Target, an HTH merR-type domain-containing protein: MKGNAYSISEMAAMFGLTRQTLIYYDRIGLFAPAHVNEEGYRLYEPTQIPFLRLICLMRDLGLELKEIKEVLRRPDPDSLVSCLAHQVERLDGEIDRLRAKRDGAHERLCFYEEVLYWKERLGVPHLRHYPDRYVVFEQFDDGAIDRRVLHTTLMRLLARMRDEGGASPFRGWGAMLRYDELEGDDPLAGAGTVAFLPAGVDPSAFSGVRLLPEGIYLCCSRWGMPYDPQGAREFIGHAKSHGLRVLDDVCDLCLMDTVSYNEEHRVDFCCLQAPVAL

Starting minibinder: MKKVKKLLKEFPVDIEALKKMKDKKSKKLREKIADLAEEFIEQIENDDPEAEETAKELLELYEKLEKIYPDAPIGIAIFAELLKELKEAKK

Predicted complex (target, then binder):
Amino acid sequence: MKGNAYSISEMAAMFGLTRQTLIYYDRIGLFAPAHVNEEGYRLYEPTQIPFLRLICLMRDLGLELKEIKEVLRRPDPDSLVSCLAHQVERLDGEIDRLRAKRDGAHERLCFYEEVLYWKERLGVPHLRHYPDRYVVFEQFDDGAIDRRVLHTTLMRLLARMRDEGGASPFRGWGAMLRYDELEGDDPLAGAGTVAFLPAGVDPSAFSGVRLLPEGIYLCCSRWGMPYDPQGAREFIGHAKSHGLRVLDDVCDLCLMDTVSYNEEHRVDFCCLQAPVAL
Amino acid sequence: MKKVKKLLKEFPVDIEALKKMKDKKSKKLREKIADLAEEFIEQIENDDPEAEETAKELLELYEKLEKIYPDAPIGIAIFAELLKELKEAKK
């Protein structure tokens, strides 16, 4: 015993493990004592130290028990290379998954920072530059447009985005109003919902895609439903009063669309935007 | 320069909002843009010809910021682009 064997406590201390961990390793067949003496004490030999060191290394790298047992069954460099190469690929996959979550969370952070920005600047027109942006469009059904039609149309749009390309509306959604119709008898003719495709998503995977081209946009936030033509008409009036020419249809981005507001906030908080010539 | 001055009076550029954003990934870039934006506005007010060079630098930083923070509120970039276009048109 002296000089030839280690007690379980001595072996555990050498590796910074608990006695319970070594008992567990014995129980599951991962690492067993060299023998058990007449008193029932587990005894470990010095020749076992390299094996426990290898086990600890692989556990630190996140390998599963089954993988470690397979390596220990045939402990040669080829087995180690194969096992570690597989673990590197698995870890790379986890990194990619976490990076995607991080990017999604970051995009929602940016969106809600915009909500806070516009709440502080209610009704104040801004000039903004946007790059090319792609939206998916779903036209409203014929008839009167109300909250029910808005949300059922939006849910059809979101279902199509998921089904066709697995896209999420992290960049937001709203309504698209036709500039040419806003001053006429049917100001919502041809109007519908839009949802923004994430940057880098291939727009050709989706039906009903529209390009919001790179350029200068007039933007103005307001309380109002994104299908309310009066707000869009007033917005166009702002453009004209500043000497700006509206170039295309008006998008009304819904910044806060919940009905959790009390009766004082019976409508959404939206940001109107349209491309303009200076 | 005169048209840029007029539009700067009519529309906010919101430099302080750019500084206050919570996104840590873009913080240093946003601070640099904010500093140059203040310089650009002063140069425009004083008819300083350095405004053209400041506009170029702002546009370069704006392109970098859009890769990190899409749709960031960088109203000053529009005025920098307008100044650049007006100067090129007179050639």

Every structure and binding effect described here is a computed prediction, not a measurement.

## Variant 1: P70S + E81V

The P70S + E81V change is predicted to help binding. Binder E81 has no lasting contact, whereas V81 rests against target I216 and L278, greasy side chains that plausibly suit valine better than a charge. Binder position 70 only grazes target R171 before and after. The binder also shifts, so neither mutation can take sole credit. This variant becomes the parent, the design on which further mutations are made.

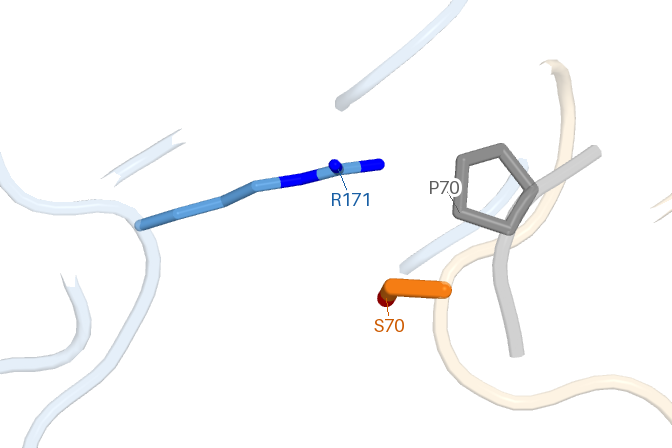
P70S near target R171, with the old side chain in gray, the new one in orange and the target in blue. The close-ups each come from a single predicted structure, whose polar contacts are dashed; the text goes by what most predictions agree on, which may be fewer bonds.

## Variant 2: D71L

If D71L is tested, it is expected to come out ahead of the parent. Aspartate touches target Y130, and leucine reaches R128 as well, while binder L7 and I74 pick up target L278 and W118, respectively. Leucine probably fits better against an aromatic ring and arginine's carbon stem, with no charge to strip of water. D71L is carried forward.

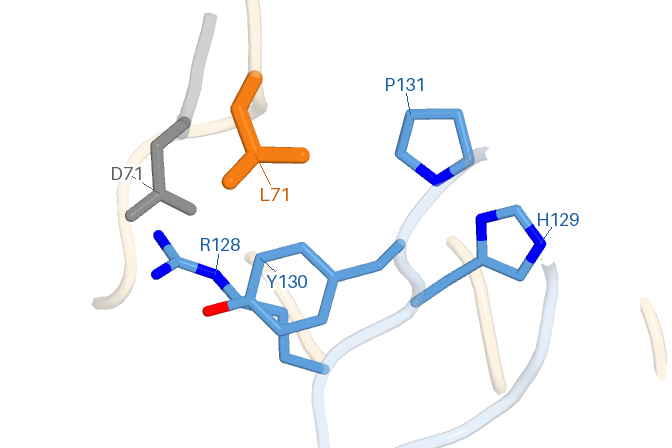
D71L beside target R128, H129, Y130 and P131, with the old binder laid onto the new pose.

## Variant 3: L7Y + I74V + G75Y

L7Y + I74V + G75Y is predicted to leave a much weaker binder. Binder I74 spans target E114, Y117, W118, H126 and R128, but the shorter valine keeps only Y117 and R128. Neither new tyrosine finds an additional partner. Lost packing is a likely cause, though replacing tiny glycine with tyrosine could also strain the binder. The parent stays.

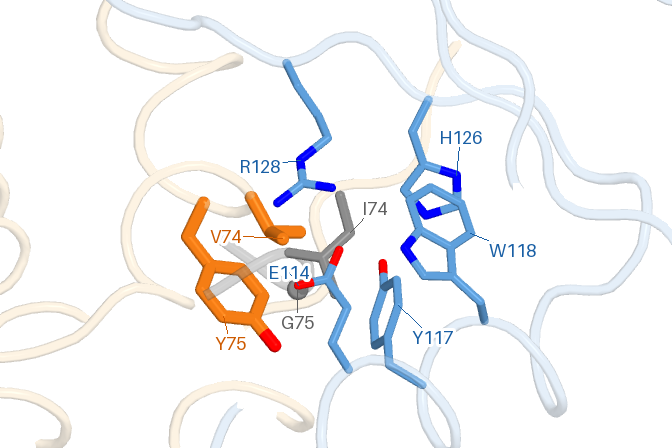
I74V + G75Y with target E114, Y117, W118, H126 and R128.

## Variant 4: E10P + A72Y + I78H

The computed binding outlook for E10P + A72Y + I78H is strongly negative. In the parent, E10 hydrogen-bonds to target H242, and the A72 backbone to target R128. The variant cannot be placed reliably, so its contacts are unknown. Proline lacks a backbone NH and may disturb the binder's first helix. Nothing is kept.

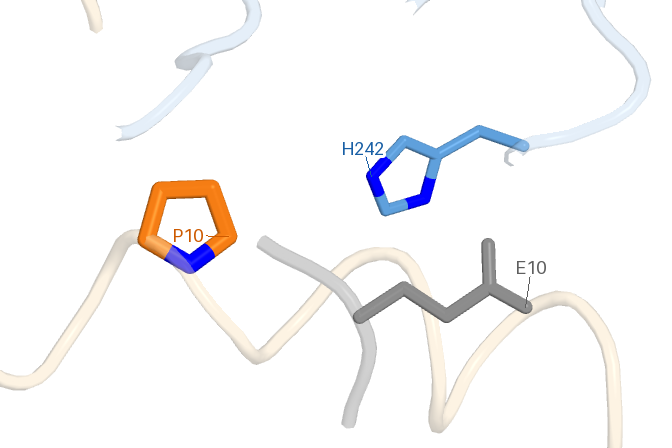
E10P near target H242, with the variant laid onto the parent's pose.

## Variant 5: E10D + I68Y + P73S

For E10D + I68Y + P73S, the predicted outcome is a gain of affinity. Binder P73 only brushes target R128, but S73 lies against it, hydrogen-bonds to it and forms a backbone-to-backbone hydrogen bond with target H129. Removing proline's ring may free the backbone for this pairing.

Binder D10 keeps the bond to target H242 and adds packing, while position 68 stays marginal. As the pose shifts, binder S70 gains hydrogen bonds to target E114 and R128, and binder D14 to target Y117. Credit cannot be divided, and all three mutations enter the parent.

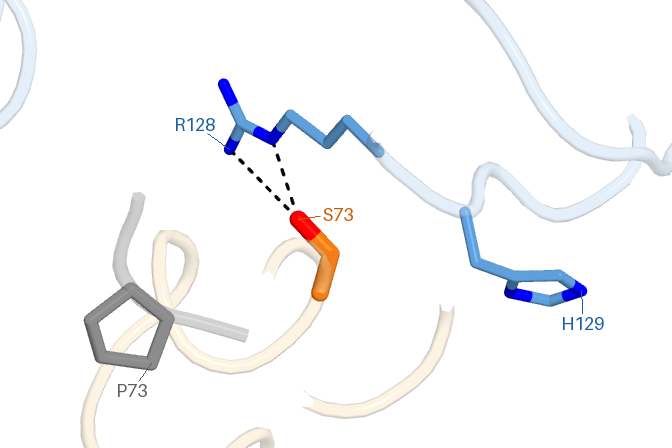
P73S beside target R128 and H129, with the old binder laid onto the new pose.

## Variant 6: D10S + S73Y

The D10S + S73Y change is predicted to hurt binding badly. Binder S10 loses the hydrogen bond to target H242. Binder Y73 keeps the backbone pairing but leaves target R128 for H129 and P131. Either loss could matter, and the parent is retained.

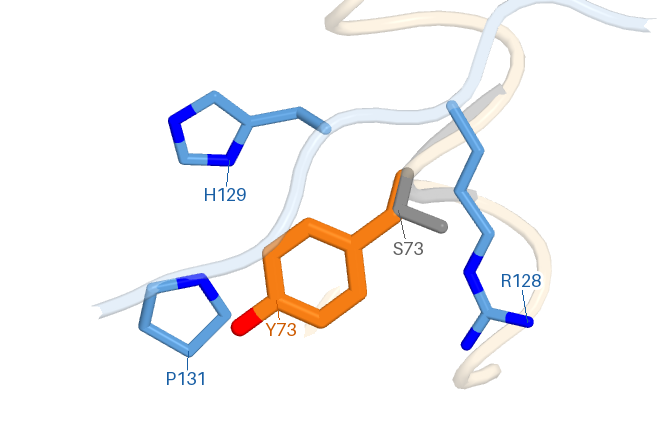
S73Y with target R128, H129 and P131.

## Variant 7: F11V + I74V + I76V

If tested, F11V + I74V + I76V is expected to fall far behind the parent. Binder F11 nestles among target P125, H126, L127, L218 and H242, and valine holds none of them. Neighboring D10 also lets go of target H242. Binder V74 loses target Y117 and H126, while V76 still meets H129. The smaller side chains at 11 and 74 probably leave too much space unfilled, and the variant is dropped.

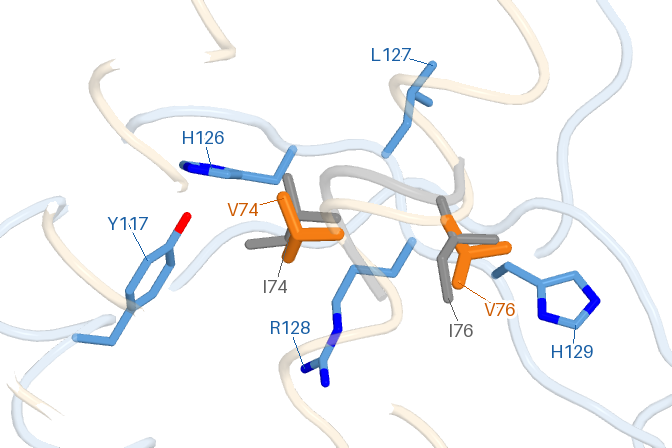
I74V + I76V with target Y117, H126, L127, R128 and H129.

## Variant 8: D14Q + S73I

D14Q + S73I leaves a far weaker binder in the prediction. The parent's D14 hydrogen-bonds to target Y117 and forms a salt bridge with target R121, which neutral glutamine cannot do. Branched isoleucine might also crowd the backbone pairing with target H129. No dependable pose emerges to check either idea, and the parent stands.

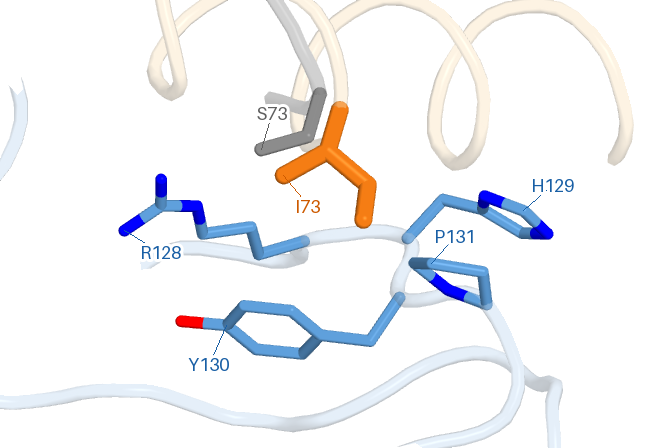
S73I near target R128, H129, Y130 and P131, with the variant laid onto the parent's pose.

## Variant 9: A17G + S70P + S73A

The modelled binding outlook for A17G + S70P + S73A is roughly neutral. Binder G17 loses target Y117, and P70 keeps target C110 but gives up the hydrogen bonds to E114 and R128. Binder A73 loses its hydrogen bond to target R128, yet retains the packing there and the H129 backbone pairing. This suggests that small size and backbone position matter more at 73 than the hydroxyl. The parent is unchanged.

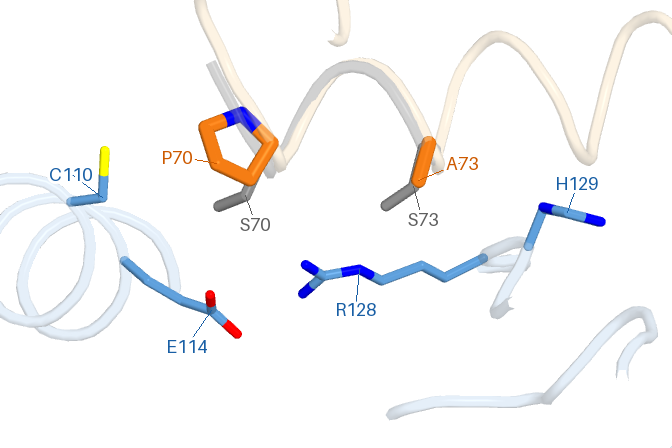
S70P + S73A with target C110, E114, R128 and H129.

## Variant 10: D14E + E66D + S70A

The D14E + E66D + S70A change is computed to hurt binding severely. In the parent, E66 has no stable partner, and variant 9 suggests that S70's hydrogen bonds are dispensable. Suspicion therefore falls on D14E, which keeps the charge but may overreach target Y117 and R121. The placement is too uncertain to confirm this, and the mutations are discarded.

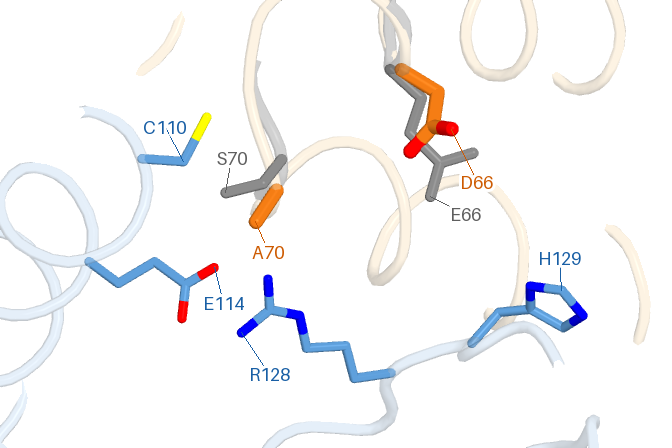
E66D + S70A with target C110, E114, R128 and H129, the variant laid onto the parent's pose.

## Variant 11: S70Q + I76N + A77S

In a test, S70Q + I76N + A77S would be expected to trail the parent by far. Binder A77 tucks against target L127, R128, H129 and I216, whereas serine merely skims H129, perhaps because this partly greasy site disfavors a hydroxyl. The pose shifts, Q70 leaves target C110, E114 and R128, and binder N76 adds target Y130. None is carried forward.

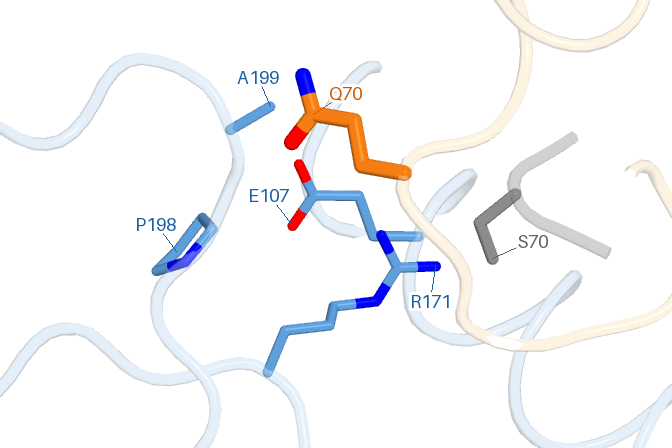
S70Q near target E107, R171, P198 and A199, with the old binder laid onto the new pose.

## Variant 12: L7P + D14Y + S73A

L7P + D14Y + S73A is predicted to weaken binding greatly. Tyrosine removes the binder charge that pairs with target R121, and proline may distort the first helix. S73A is a less likely cause, given variant 9. With no trustworthy pose, these remain inferences, and the parent stays.

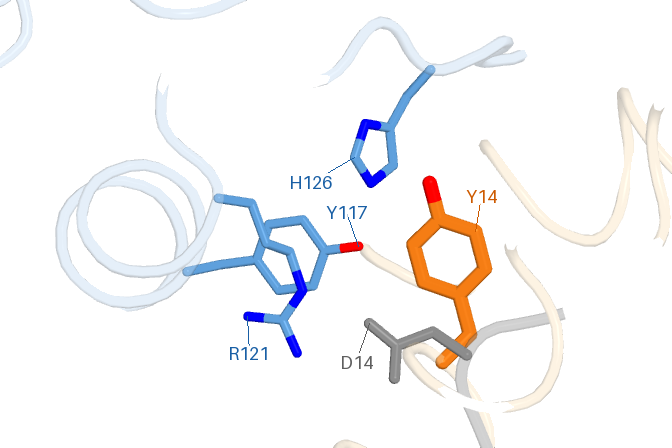
D14Y near target Y117, R121 and H126, with the variant laid onto the parent's pose.

## Variant 13: F11H

For F11H, the predicted binding outlook is strongly negative. Histidine keeps target L127 but loses P125, H126, L218 and H242, and binder D10 loses its hydrogen bond to H242. This lone mutation isolates position 11, where a smaller, more polar ring apparently cannot replace a hydrophobic one. F11 is retained.

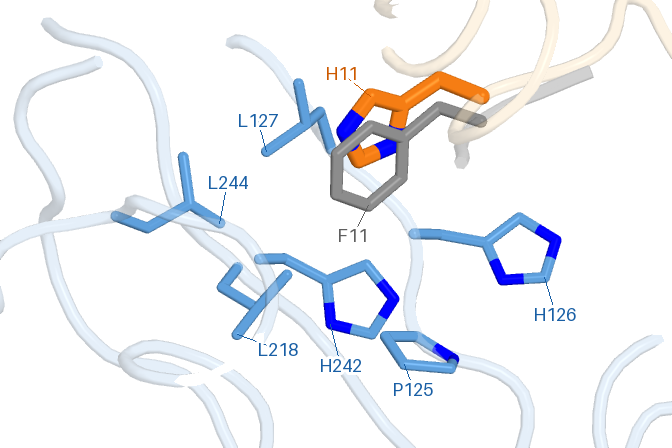
F11H among target P125, H126, L127, L218, H242 and L244.

## Variant 14: L71A + S73Y

The predicted outcome of L71A + S73Y is a large loss of affinity. In this parent, L71 lies against target E114 and Y117, and alanine keeps only Y117. Binder Y73 retains the backbone pairing and reaches target P131, but no longer hydrogen-bonds to R128. Reduced packing at 71 and bulk at 73 may both contribute. Neither mutation is kept.

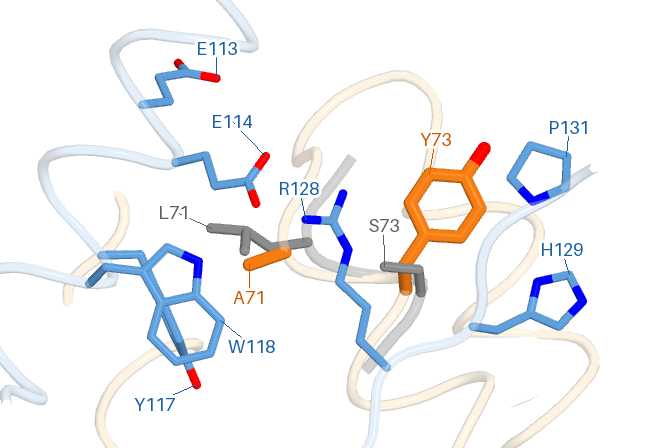
L71A + S73Y with target E113, E114, Y117, W118, R128, H129 and P131.

## Variant 15: Y69H + S70R + A77M

The Y69H + S70R + A77M change is predicted to hurt binding sharply. Binder H69 gains a hydrogen bond to target E113, and R70 forms a salt bridge with target E107 but approaches the like-charged R171. Binder M77 keeps alanine's partners, yet S73's backbone bond and I76's contact with target H129 both vanish. Methionine may be wedging the helix away. The parent remains.

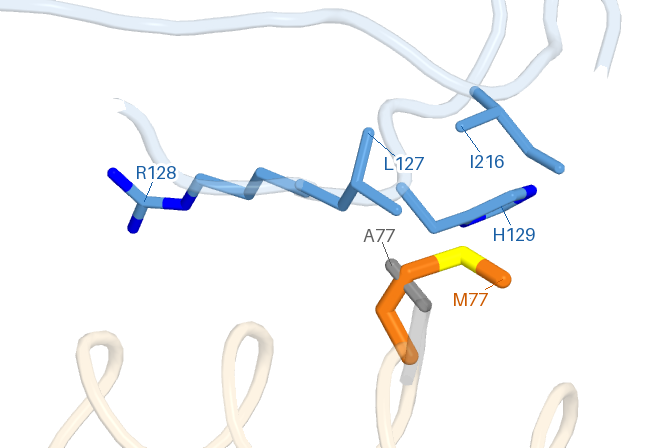
A77M with target L127, R128, H129 and I216.

## Variant 16: K20N + S73Y

If K20N + S73Y is tested, it is expected to land far behind the parent. Binder K20 has only a glancing contact with target E120 to lose. Binder Y73 still touches target R128, but the hydrogen bonds to R128 and H129 disappear, as does binder S70's backbone bond to R128. Tyrosine's bulk is the likelier cause, and the variant is set aside.

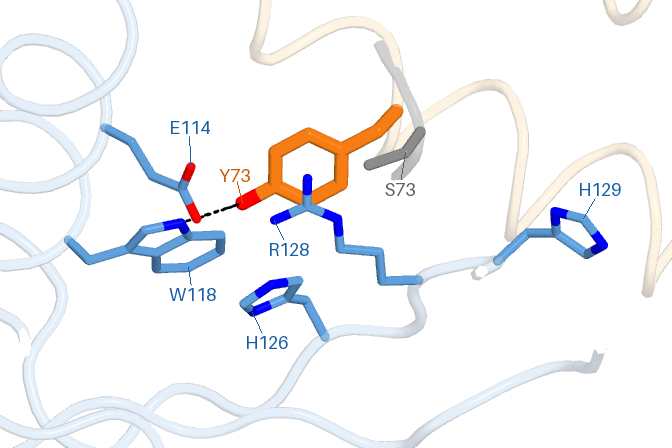
S73Y with target E114, W118, H126, R128 and H129.

## The final design

The best design is variant 5: MKKVKKLLKDFPVDIEALKKMKDKKSKKLREKIADLAEEFIEQIENDDPEAEETAKELLELYEKLEKYYSLASIGIAIFAVLLKELKEAKK

It carries E10D + I68Y + P70S + D71L + P73S + E81V and is predicted to bind far better than the start, with a confidently modelled interface.

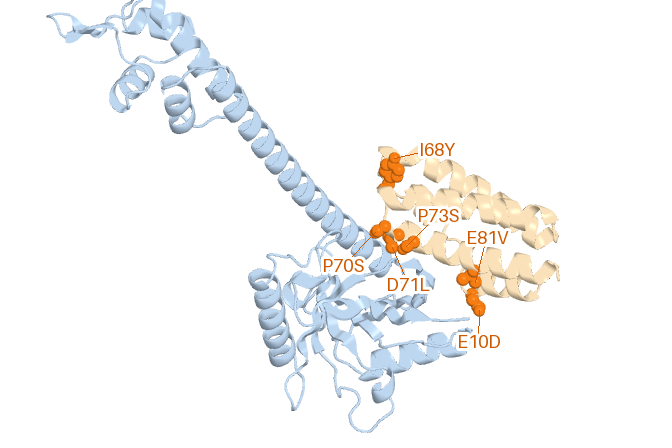
The final complex, with the target in pale blue, the binder in pale orange and side chains that differ from the start as orange spheres.

## What this target wants

The predictions favor phenylalanine at binder position 11, against target P125, H126, L127, L218 and H242, and leucine at 71, against target E114 and Y117 in the final pose. Single mutations support both choices.

The remaining preferences are inferred from combined mutations. They point to aspartate at binder position 14 for target Y117 and R121, an acidic side chain at 10 for target H242, and serine or alanine at 73 for backbone pairing with target H129. Along that same binder helix, they favor I74 against target Y117, H126 and R128, a small nonpolar A77 against target L127 and I216, and V81 against target L278.

The predictions argue against shrinking the hydrophobic side chains at binder positions 11, 71 and 74, adding bulk at 73 or 77, replacing D14, or putting proline in the first helix.